# Reading a nanobody interface on an ArnR1-like winged helix protein

The target is an ArnR1-like winged helix-turn-helix domain-containing protein from a Chlamydiota bacterium, possibly just one domain of it.

Target sequence: MSQRKKSKEELYLLKLFKLSKSSAMDRYKLGNALGYHTKSVDTIVQTLTKNNFLKKDGDEVYLTELGLSLARSLLHD

Starting nanobody (VHH): QVQLVESGGGLVQAGGSLRLSCAASRRTGSIYFMAWFRQAPGKEREFVAKIEWSSGSTTYGDSVKGRFTISRDKGKNTVYLQMDSLKPEDTAVYYCAAVTIRDYGGTYSYSAYWGQGTQVTVSS

Here is the predicted structure of the unmutated complex.
Amino acid sequence: MSQRKKSKEELYLLKLFKLSKSSAMDRYKLGNALGYHTKSVDTIVQTLTKNNFLKKDGDEVYLTELGLSLARSLLHD
Amino acid sequence: QVQLVESGGGLVQAGGSLRLSCAASRRTGSIYFMAWFRQAPGKEREFVAKIEWSSGSTTYGDSVKGRFTISRDKGKNTVYLQMDSLKPEDTAVYYCAAVTIRDYGGTYSYSAYWGQGTQVTVSS
């Protein structure tokens, strides 16, 4: 066992990074691209926002500078 | 819970140097990376430098490359920022951040912690 599965939060954060880097994107459109229901997206966004990896702007989300730093570290792991 | 304590800020003339320190006072979970950010009045928080805790690999913001050096002492859970050739535009509150990782049966959980900030003022 040399490789682990990434969590829903990790995949969401990486997908946002890959699609938009620091630009805002509709949180539910992003979730749909990953096959996540609205309730799951709300929980994911709440968690990532609480840790200051994301910020919200209406229905849109974008990576903070700390969120960008985390995304870059995850890509190299 | 991780508590971060910054030190080393102050007033310095342009061209001078300062060394910031940030100690993690508790070891809960594993540190994934530590970083420095800064925020000048009326501006958003800006990335300064990051160090990967395990590998020691470093990354710098473009405005500080060649002038600032991030380093760590794993034994003391401490990150440092050596700031050389300081300019008035480096004036800001400098924040230490740590991102920790916990393993829940192969699924990682990340937590972010911030220090209180330390003022750096560079006079012309």
């Amino acid at each position: 066992m040399s490789q682990r599965k990434k969590s829903k939060e990790e995949l969401y954060l990486l997908k946002l990074f890959k699609l938009s880097k620091s630009s805002a994107m509709d949180r539910y459109k992003l979730g749909n691209a990953l096959g996540y229901h609205t309730k799951s997206v709300d929980t994911i966004v709440q968690t990532l926002t609480k840790n200051n990896f994301l910020k919200k702007d209406g229905d849109e989300v974008y990576l903070t500078e700390l969120g960008l730093s985390l995304a870059r570290s995850l890509l190299h792991d | 819970q991780v508590q971060l304590v910054e030190s080393g800020g102050g007033l310095v003339q342009a061209g001078g140097s300062l060394r910031l320190s940030c100690a993690a006072s508790r070891r809960t979970g594993s540190i994934y990376f530590m970083a420095w950010f800064r925020q000048a009045p009326g501006k958003e928080r800006e990335f300064v430098a990051k160090i990967e805790w395990s590998s020691g690999s470093t990354t710098y913001g473009d405005s500080v490359k060649g002038r600032f050096t991030i380093s760590r002492d794993k034994g003391k859970n401490t990150v440092y920022l050596q700031m050389d050739s300081l300019k008035p535009e480096d004036t800001a509150v400098y924040y230490c951040a740590a991102v920790t990782i916990r393993d829940y049966g192969g699924t990682y959980s990340y937590s972010a912690y911030w220090g209180q900030g330390t003022q750096v003022t560079v006079s012309s």

The site centres on a target helix carrying Glu65, Leu66, Ser69, Leu70, Ser73 and Leu74, with Asp77 just past its end. Alongside lie Asn51, Phe53 and the N-terminal stretch from Arg4 to Glu10. The nanobody meets this surface with all three CDR loops and part of its framework. Numbering is sequential along each chain, with no antibody scheme applied.

Every structure here is predicted, and every verdict on binding is computed from those structures, not measured. Each variant is compared with the running best, which stays in place until something outranks it.

## CDR3 and its neighbours

Q: What do Thr107Ile and Tyr108Arg do together in the binder's CDR3?

A: The variant ranks far higher and becomes the running best. Tyr108 lay against target Arg4; Arg108 keeps that contact, despite the like charges, and adds a salt bridge to target Asp77. Ile107 only grazes target Ser7, where threonine rested. The bridge is a plausible source of the gain, though the replacements are not separated.

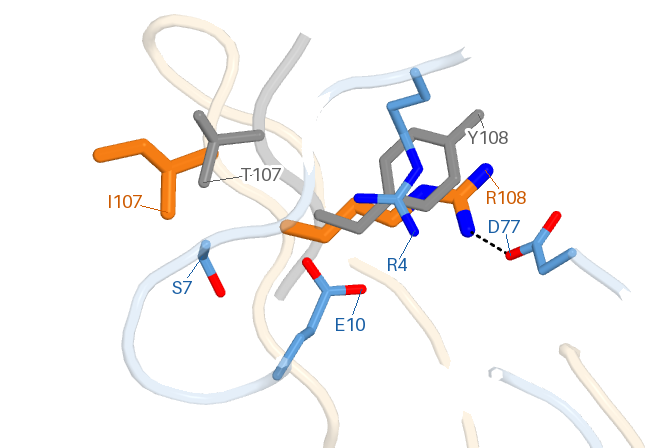
Thr107Ile and Tyr108Arg near target Arg4, Ser7, Glu10 and Asp77, with old side chains gray, new ones orange and target residues blue. Throughout, dashed lines are the polar contacts of just the one model drawn; some don't hold up in repeat predictions, and the text doesn't count them.

Q: How does the design respond to Tyr110Ile and Ala112Asn, further along CDR3?

A: The pair is predicted to be tolerated, ranking about level. Tyr110 covered target Glu10, Phe53, Leu70 and Leu74 and made hydrogen bonds to Glu10 and Asn51; isoleucine reaches only Leu70. Asn112 keeps alanine's contacts with target Asn51 and Phe53 and adds Leu66, while binder Arg108 switches its salt bridge from target Asp77 to Glu10. These gains may offset the losses.

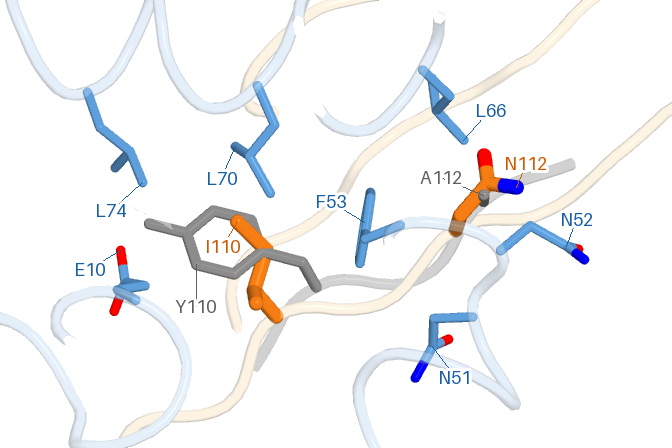
Tyr110Ile and Ala112Asn beside target Glu10, Asn51, Phe53, Leu66, Leu70 and Leu74.

Q: Suppose Lys50Gln in CDR2 is combined with Arg108Glu?

A: This ranks far lower. Gln50 preserves lysine's hydrogen bonds to target Ser69 and Ser73. Glu108 forms a salt bridge with target Arg4 but gives up the one to Asp77, and binder Ala112 loses its backbone hydrogen bond to target Asn51. Pairing with Arg4 is apparently not enough, although either replacement could be responsible.

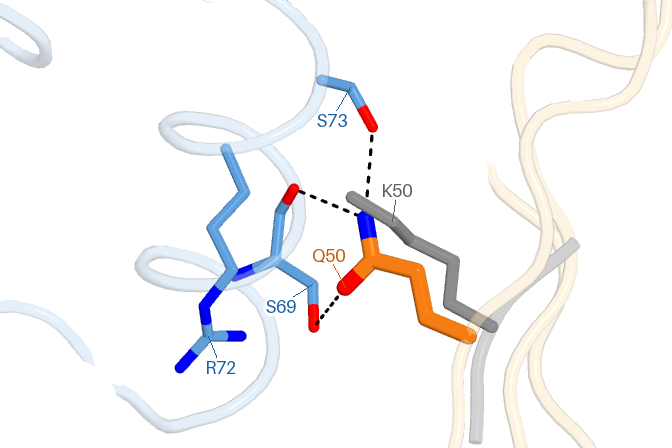
Lys50Gln beside target Ser69, Arg72 and Ser73.

Q: What about Val99Pro with Arg108Leu, both in CDR3?

A: They are predicted to be severely damaging, and the complex cannot be modelled with confidence. Val99 sat on target Phe53 and Leu66. Proline restricts the backbone and might distort the loop, while leucine cannot bridge to target Asp77.

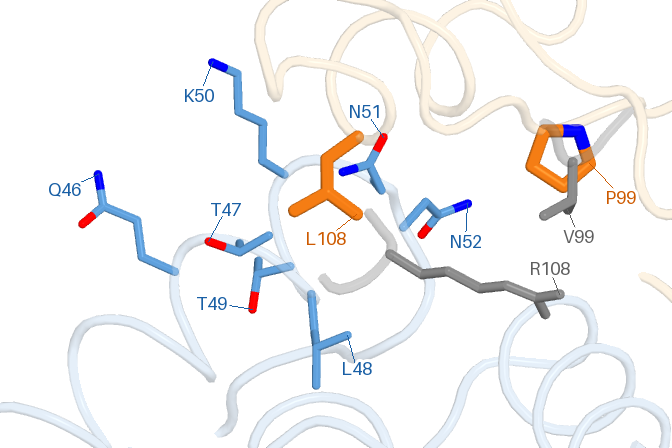
Val99Pro and Arg108Leu, overlaid on the earlier design's pose, with target residues Gln46 to Asn52.

Q: How does Ala97Pro, at the base of CDR3, fare with Arg108Lys?

A: The variant ranks lower. Pro97 settles against target Leu66, which alanine only brushed. Lys108 stays beside target Arg4 and makes a backbone hydrogen bond to Ser7, but the Asp77 bridge disappears. Lysine may lack the reach of arginine's broad guanidinium group, though the proline could also contribute.

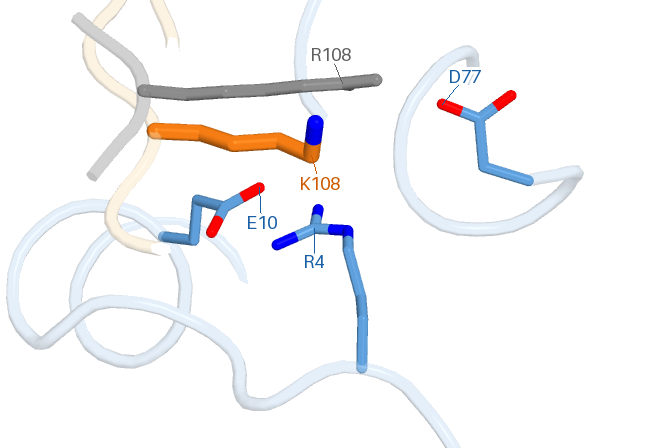
Arg108Lys among target Arg4, Glu10 and Asp77.

Q: And if Arg108Lys is paired with Ala112Leu?

A: The design ranks far lower, with no dependable model of the complex. Ala112 lay against target Asn51 and Phe53, its backbone hydrogen-bonded to Asn51. A branched leucine might disturb that close approach, adding to any cost of the lysine.

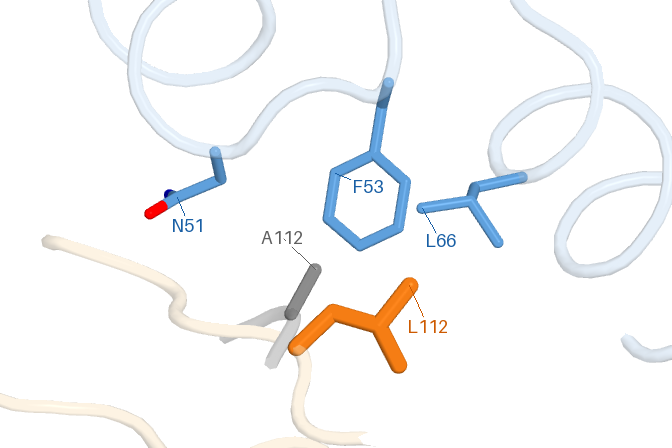
Ala112Leu beside target Asn51, Phe53 and Leu66.

## CDR1 and CDR2 along the target helix

Q: What follows from Tyr32Met in CDR1 together with Lys50Asn?

A: The combination is predicted to be strongly damaging. Met32 still lies on target Leu70, Ser73 and Leu74, but without tyrosine's hydroxyl it loses the hydrogen bonds to Asp77 and the Ser73 backbone. The shorter Asn50 scarcely reaches target Ser69, and lysine's bonds to Ser69 and Ser73 are gone. Binder Ala112 also leaves target Asn51. The polar links along this helix probably matter, though their shares are unknown.

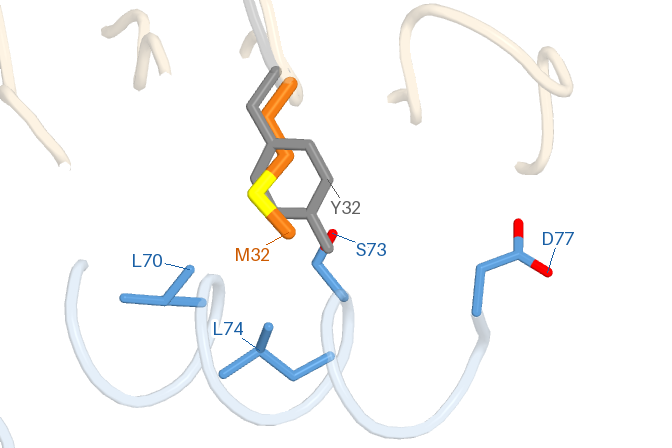
Tyr32Met beside target Leu70, Ser73, Leu74 and Asp77.

## Binder positions 108 and 110

Q: What does Arg108Gln do alone?

A: It ranks far lower. Glutamine still rests on target Arg4 but has no charge to offer Asp77, and binder Tyr110 loses its backbone hydrogen bond to target Asn51. This single replacement shows that arginine matters here, probably through its salt bridge.

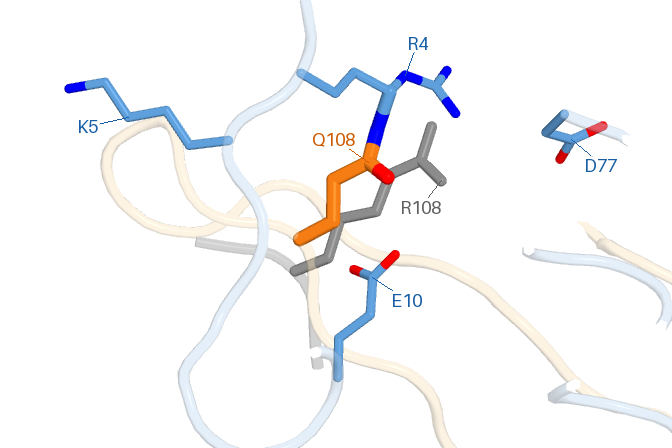
Arg108Gln near target Arg4, Lys5, Glu10 and Asp77.

Q: What happens when Tyr110Phe removes a hydroxyl?

A: The change is predicted to be tolerated, leaving the ranking about the same. The ring still covers target Glu10, Phe53, Leu70 and Leu74, while the hydrogen bonds to Glu10 and Asn51 vanish. Binder Arg108 gains a salt bridge to target Glu10, which may compensate. The hydroxyl seems dispensable.

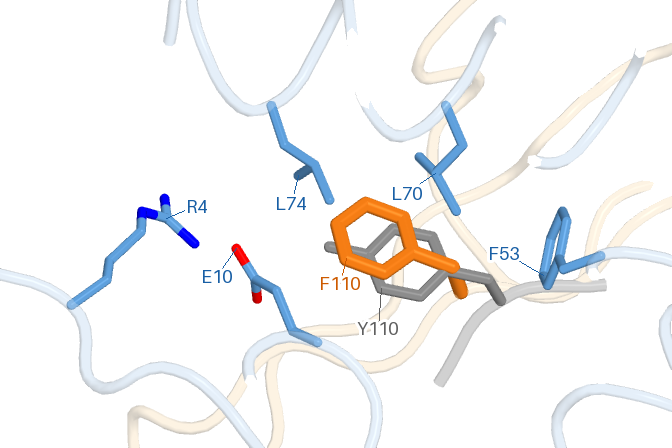
Tyr110Phe among target Arg4, Glu10, Phe53, Leu70 and Leu74.

Q: Where do Ala97Ile and Tyr110Asp leave the design?

A: It ranks far lower, and the binder's placement becomes uncertain. Aspartate would bring a negative charge onto the target's hydrophobic Phe53, Leu70 and Leu74, close to acidic Glu10. Isoleucine also adds bulk where Ala97 just reached target Leu66, so the cause is unresolved.

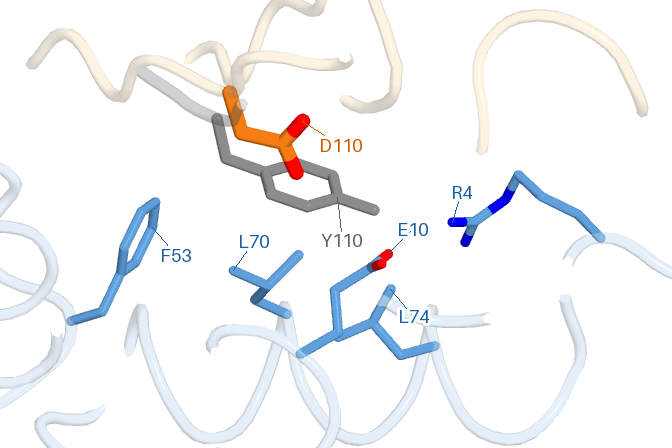
Tyr110Asp, overlaid on the earlier design's pose, with target Arg4, Glu10, Phe53, Leu70 and Leu74.

Q: How does Arg108Leu behave by itself?

A: It is predicted to be damaging. Leucine keeps contact with target Arg4 but forfeits the Asp77 bridge, and binder Tyr110 loses its hydrogen bonds to target Glu10 and Asn51. Binder Gly106 gains a backbone bond to target Lys5, which may be why leucine costs less than glutamine did.

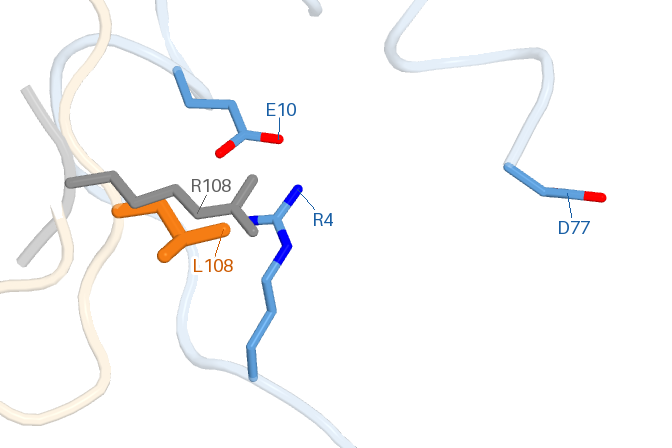
Arg108Leu near target Arg4, Glu10 and Asp77.

## Beside target Asn51 and Ser73

Q: What comes of trimming the side chain with Ala112Gly?

A: The variant ranks higher, and Gly112 joins the running best. Alanine's packing on target Asn51 and Phe53 goes, but glycine bonds backbone to backbone with Asn51 and also hydrogen-bonds to Asn52. Binder Ser111 gains a hydrogen bond to target Asn51 as Tyr110 loses its own. Glycine's flexibility probably lets the main chain fit this polar edge.

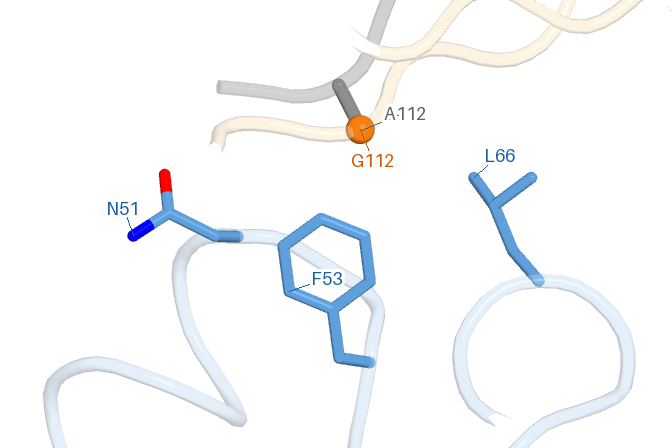
Ala112Gly beside target Asn51, Phe53 and Leu66.

Q: What is the effect of Glu52Met in CDR2?

A: It is predicted to be tolerated, with no clear change in rank. Methionine trades glutamate's hydrogen bond to target Ser73 for packing on the same residue, and binder Lys50 loses its bond to the target's Ser69 backbone. This position does not appear to need a charge, but Glu52 stays.

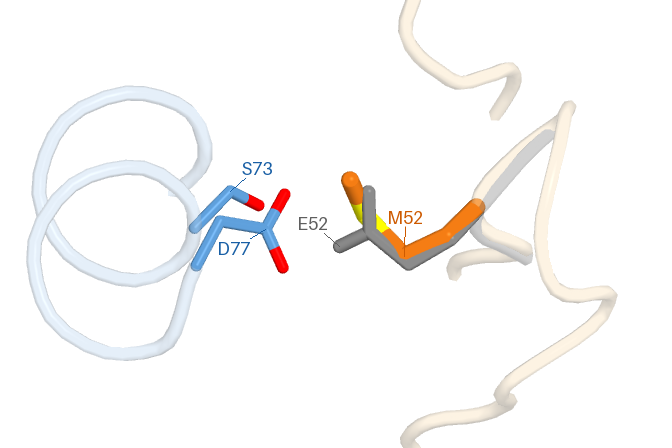
Glu52Met near target Ser73 and Asp77.

## Along the CDR3 loop

Q: How do Gly106Ser and Tyr110Arg compare with the running best?

A: They rank far lower. Position 106 remains marginal, skimming target Arg4. Arg110 keeps tyrosine's packing partners and adds a salt bridge to target Glu10, yet binder Arg108 loses its bridge to target Asp77. A charge may sit poorly on the hydrophobic patch, or serine may restrict the loop.

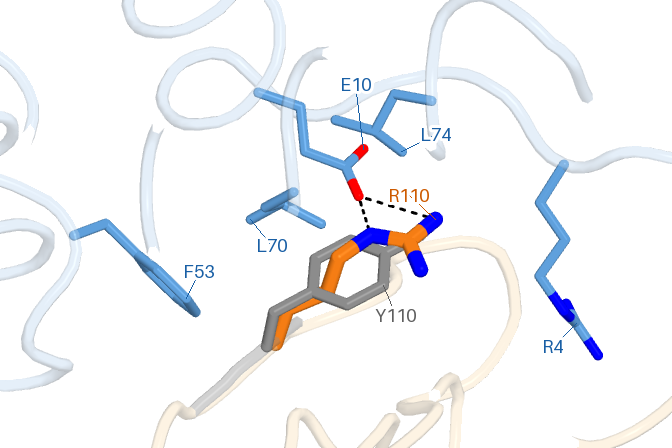
Tyr110Arg among target Arg4, Glu10, Phe53, Leu70 and Leu74.

Q: What if Tyr110Arg comes with Gly112Ser?

A: The pair is predicted to be heavily damaging, and no reliable docking emerges. Arginine again replaces the ring over target Phe53, Leu70 and Leu74, while serine might upset glycine's backbone bonds to target Asn51 and Asn52. Neither effect is isolated.

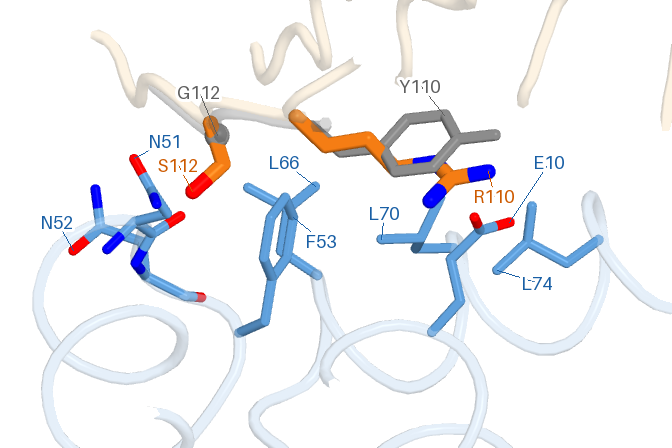
Tyr110Arg and Gly112Ser, overlaid on the earlier design's pose, with target Glu10, Asn51, Asn52, Phe53 and Leu70.

Q: What do Ile101Val and Asp103Thr do, earlier in CDR3?

A: They are predicted to be advantageous, and both enter the running best. Neither position touches the target consistently, before or after, and the only gain is binder Ile107 resting on target Lys5. The contacts hardly explain the result; an effect on loop shape is possible.

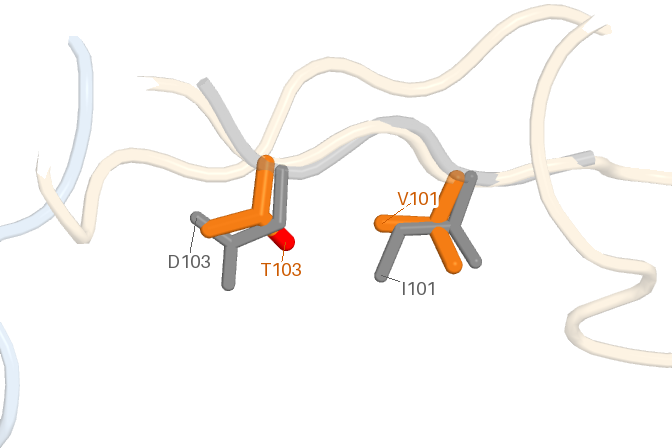
Ile101Val and Asp103Thr, with no target residue near enough to be drawn.

Q: What does Tyr110Leu do alone?

A: It ranks lower. Tyr110 by now hydrogen-bonds to target Arg4 and covers Phe53, Leu70 and Leu74. Leucine touches Glu10, Phe53 and Leu70 but loses Arg4 and Leu74, and binder Ile107 leaves target Lys5 and Ser7. A ring may fill this patch better, although isoleucine was tolerated alongside Asn112 in an earlier background.

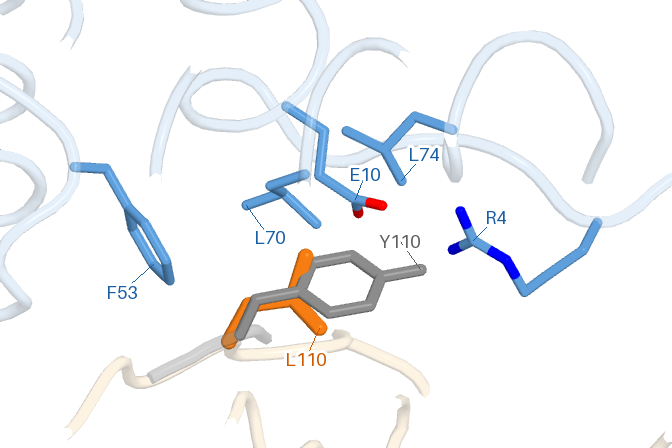
Tyr110Leu among target Arg4, Glu10, Phe53, Leu70 and Leu74.

Q: How does Phe33Arg in CDR1 fare with Ser111Trp?

A: The variant ranks far lower and yields no trustworthy complex. Phe33 lay across target Leu66, Ser69, Leu70 and Ser73, a largely nonpolar face that should suit a charge poorly. Tryptophan puts a bulky ring where Ser111 hydrogen-bonded to target Asn51. Either could be disruptive.

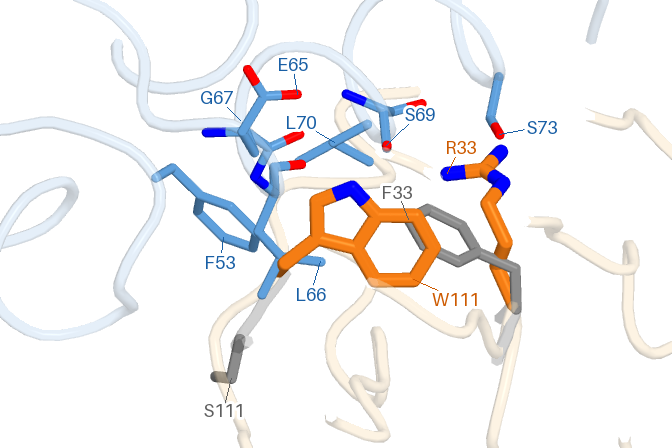
Phe33Arg and Ser111Trp, overlaid on the earlier design's pose, with target Phe53, Glu65, Leu66, Ser69, Leu70 and Ser73.

## The whole interface

The overall best carries Ile101Val, Asp103Thr, Thr107Ile, Tyr108Arg and Ala112Gly. It ranks far higher than the start, and its interface is predicted with confidence.

Final sequence: QVQLVESGGGLVQAGGSLRLSCAASRRTGSIYFMAWFRQAPGKEREFVAKIEWSSGSTTYGDSVKGRFTISRDKGKNTVYLQMDSLKPEDTAVYYCAAVTVRTYGGIRSYSGYWGQGTQVTVSS

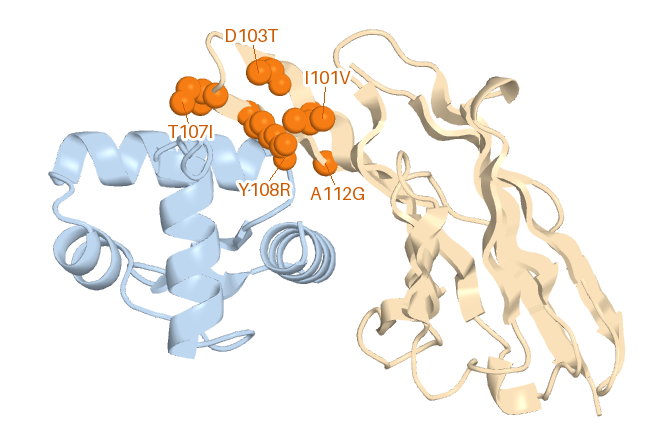
The final complex, with the target pale blue, the binder pale orange and side chains that differ from the start as orange spheres.

The predictions favor a hydrophobic centre with a polar rim. Binder Phe33, Phe37, Val99, Tyr110 and Trp114 cover the patch formed by target Phe53, Leu66, Leu70 and Leu74. Position 110 is best supported as tyrosine or phenylalanine.

At the rim, the models favor arginine at binder position 108, able to reach target Asp77 or Glu10, and glycine at 112, bonding through its backbone to target Asn51 and Asn52. They also support keeping binder Tyr32 and Lys50 for hydrogen bonds along the helix and to Asp77, and Ser111 for its bond to Asn51, though these were changed only in pairs. Binder position 52 accepts glutamate or methionine.

The predictions argue against glutamine or leucine at binder position 108 and, less directly, lysine or glutamate. On evidence from paired replacements, they also discourage charges at 33 and 110, proline at 97 or 99, tryptophan at 111 and leucine at 112.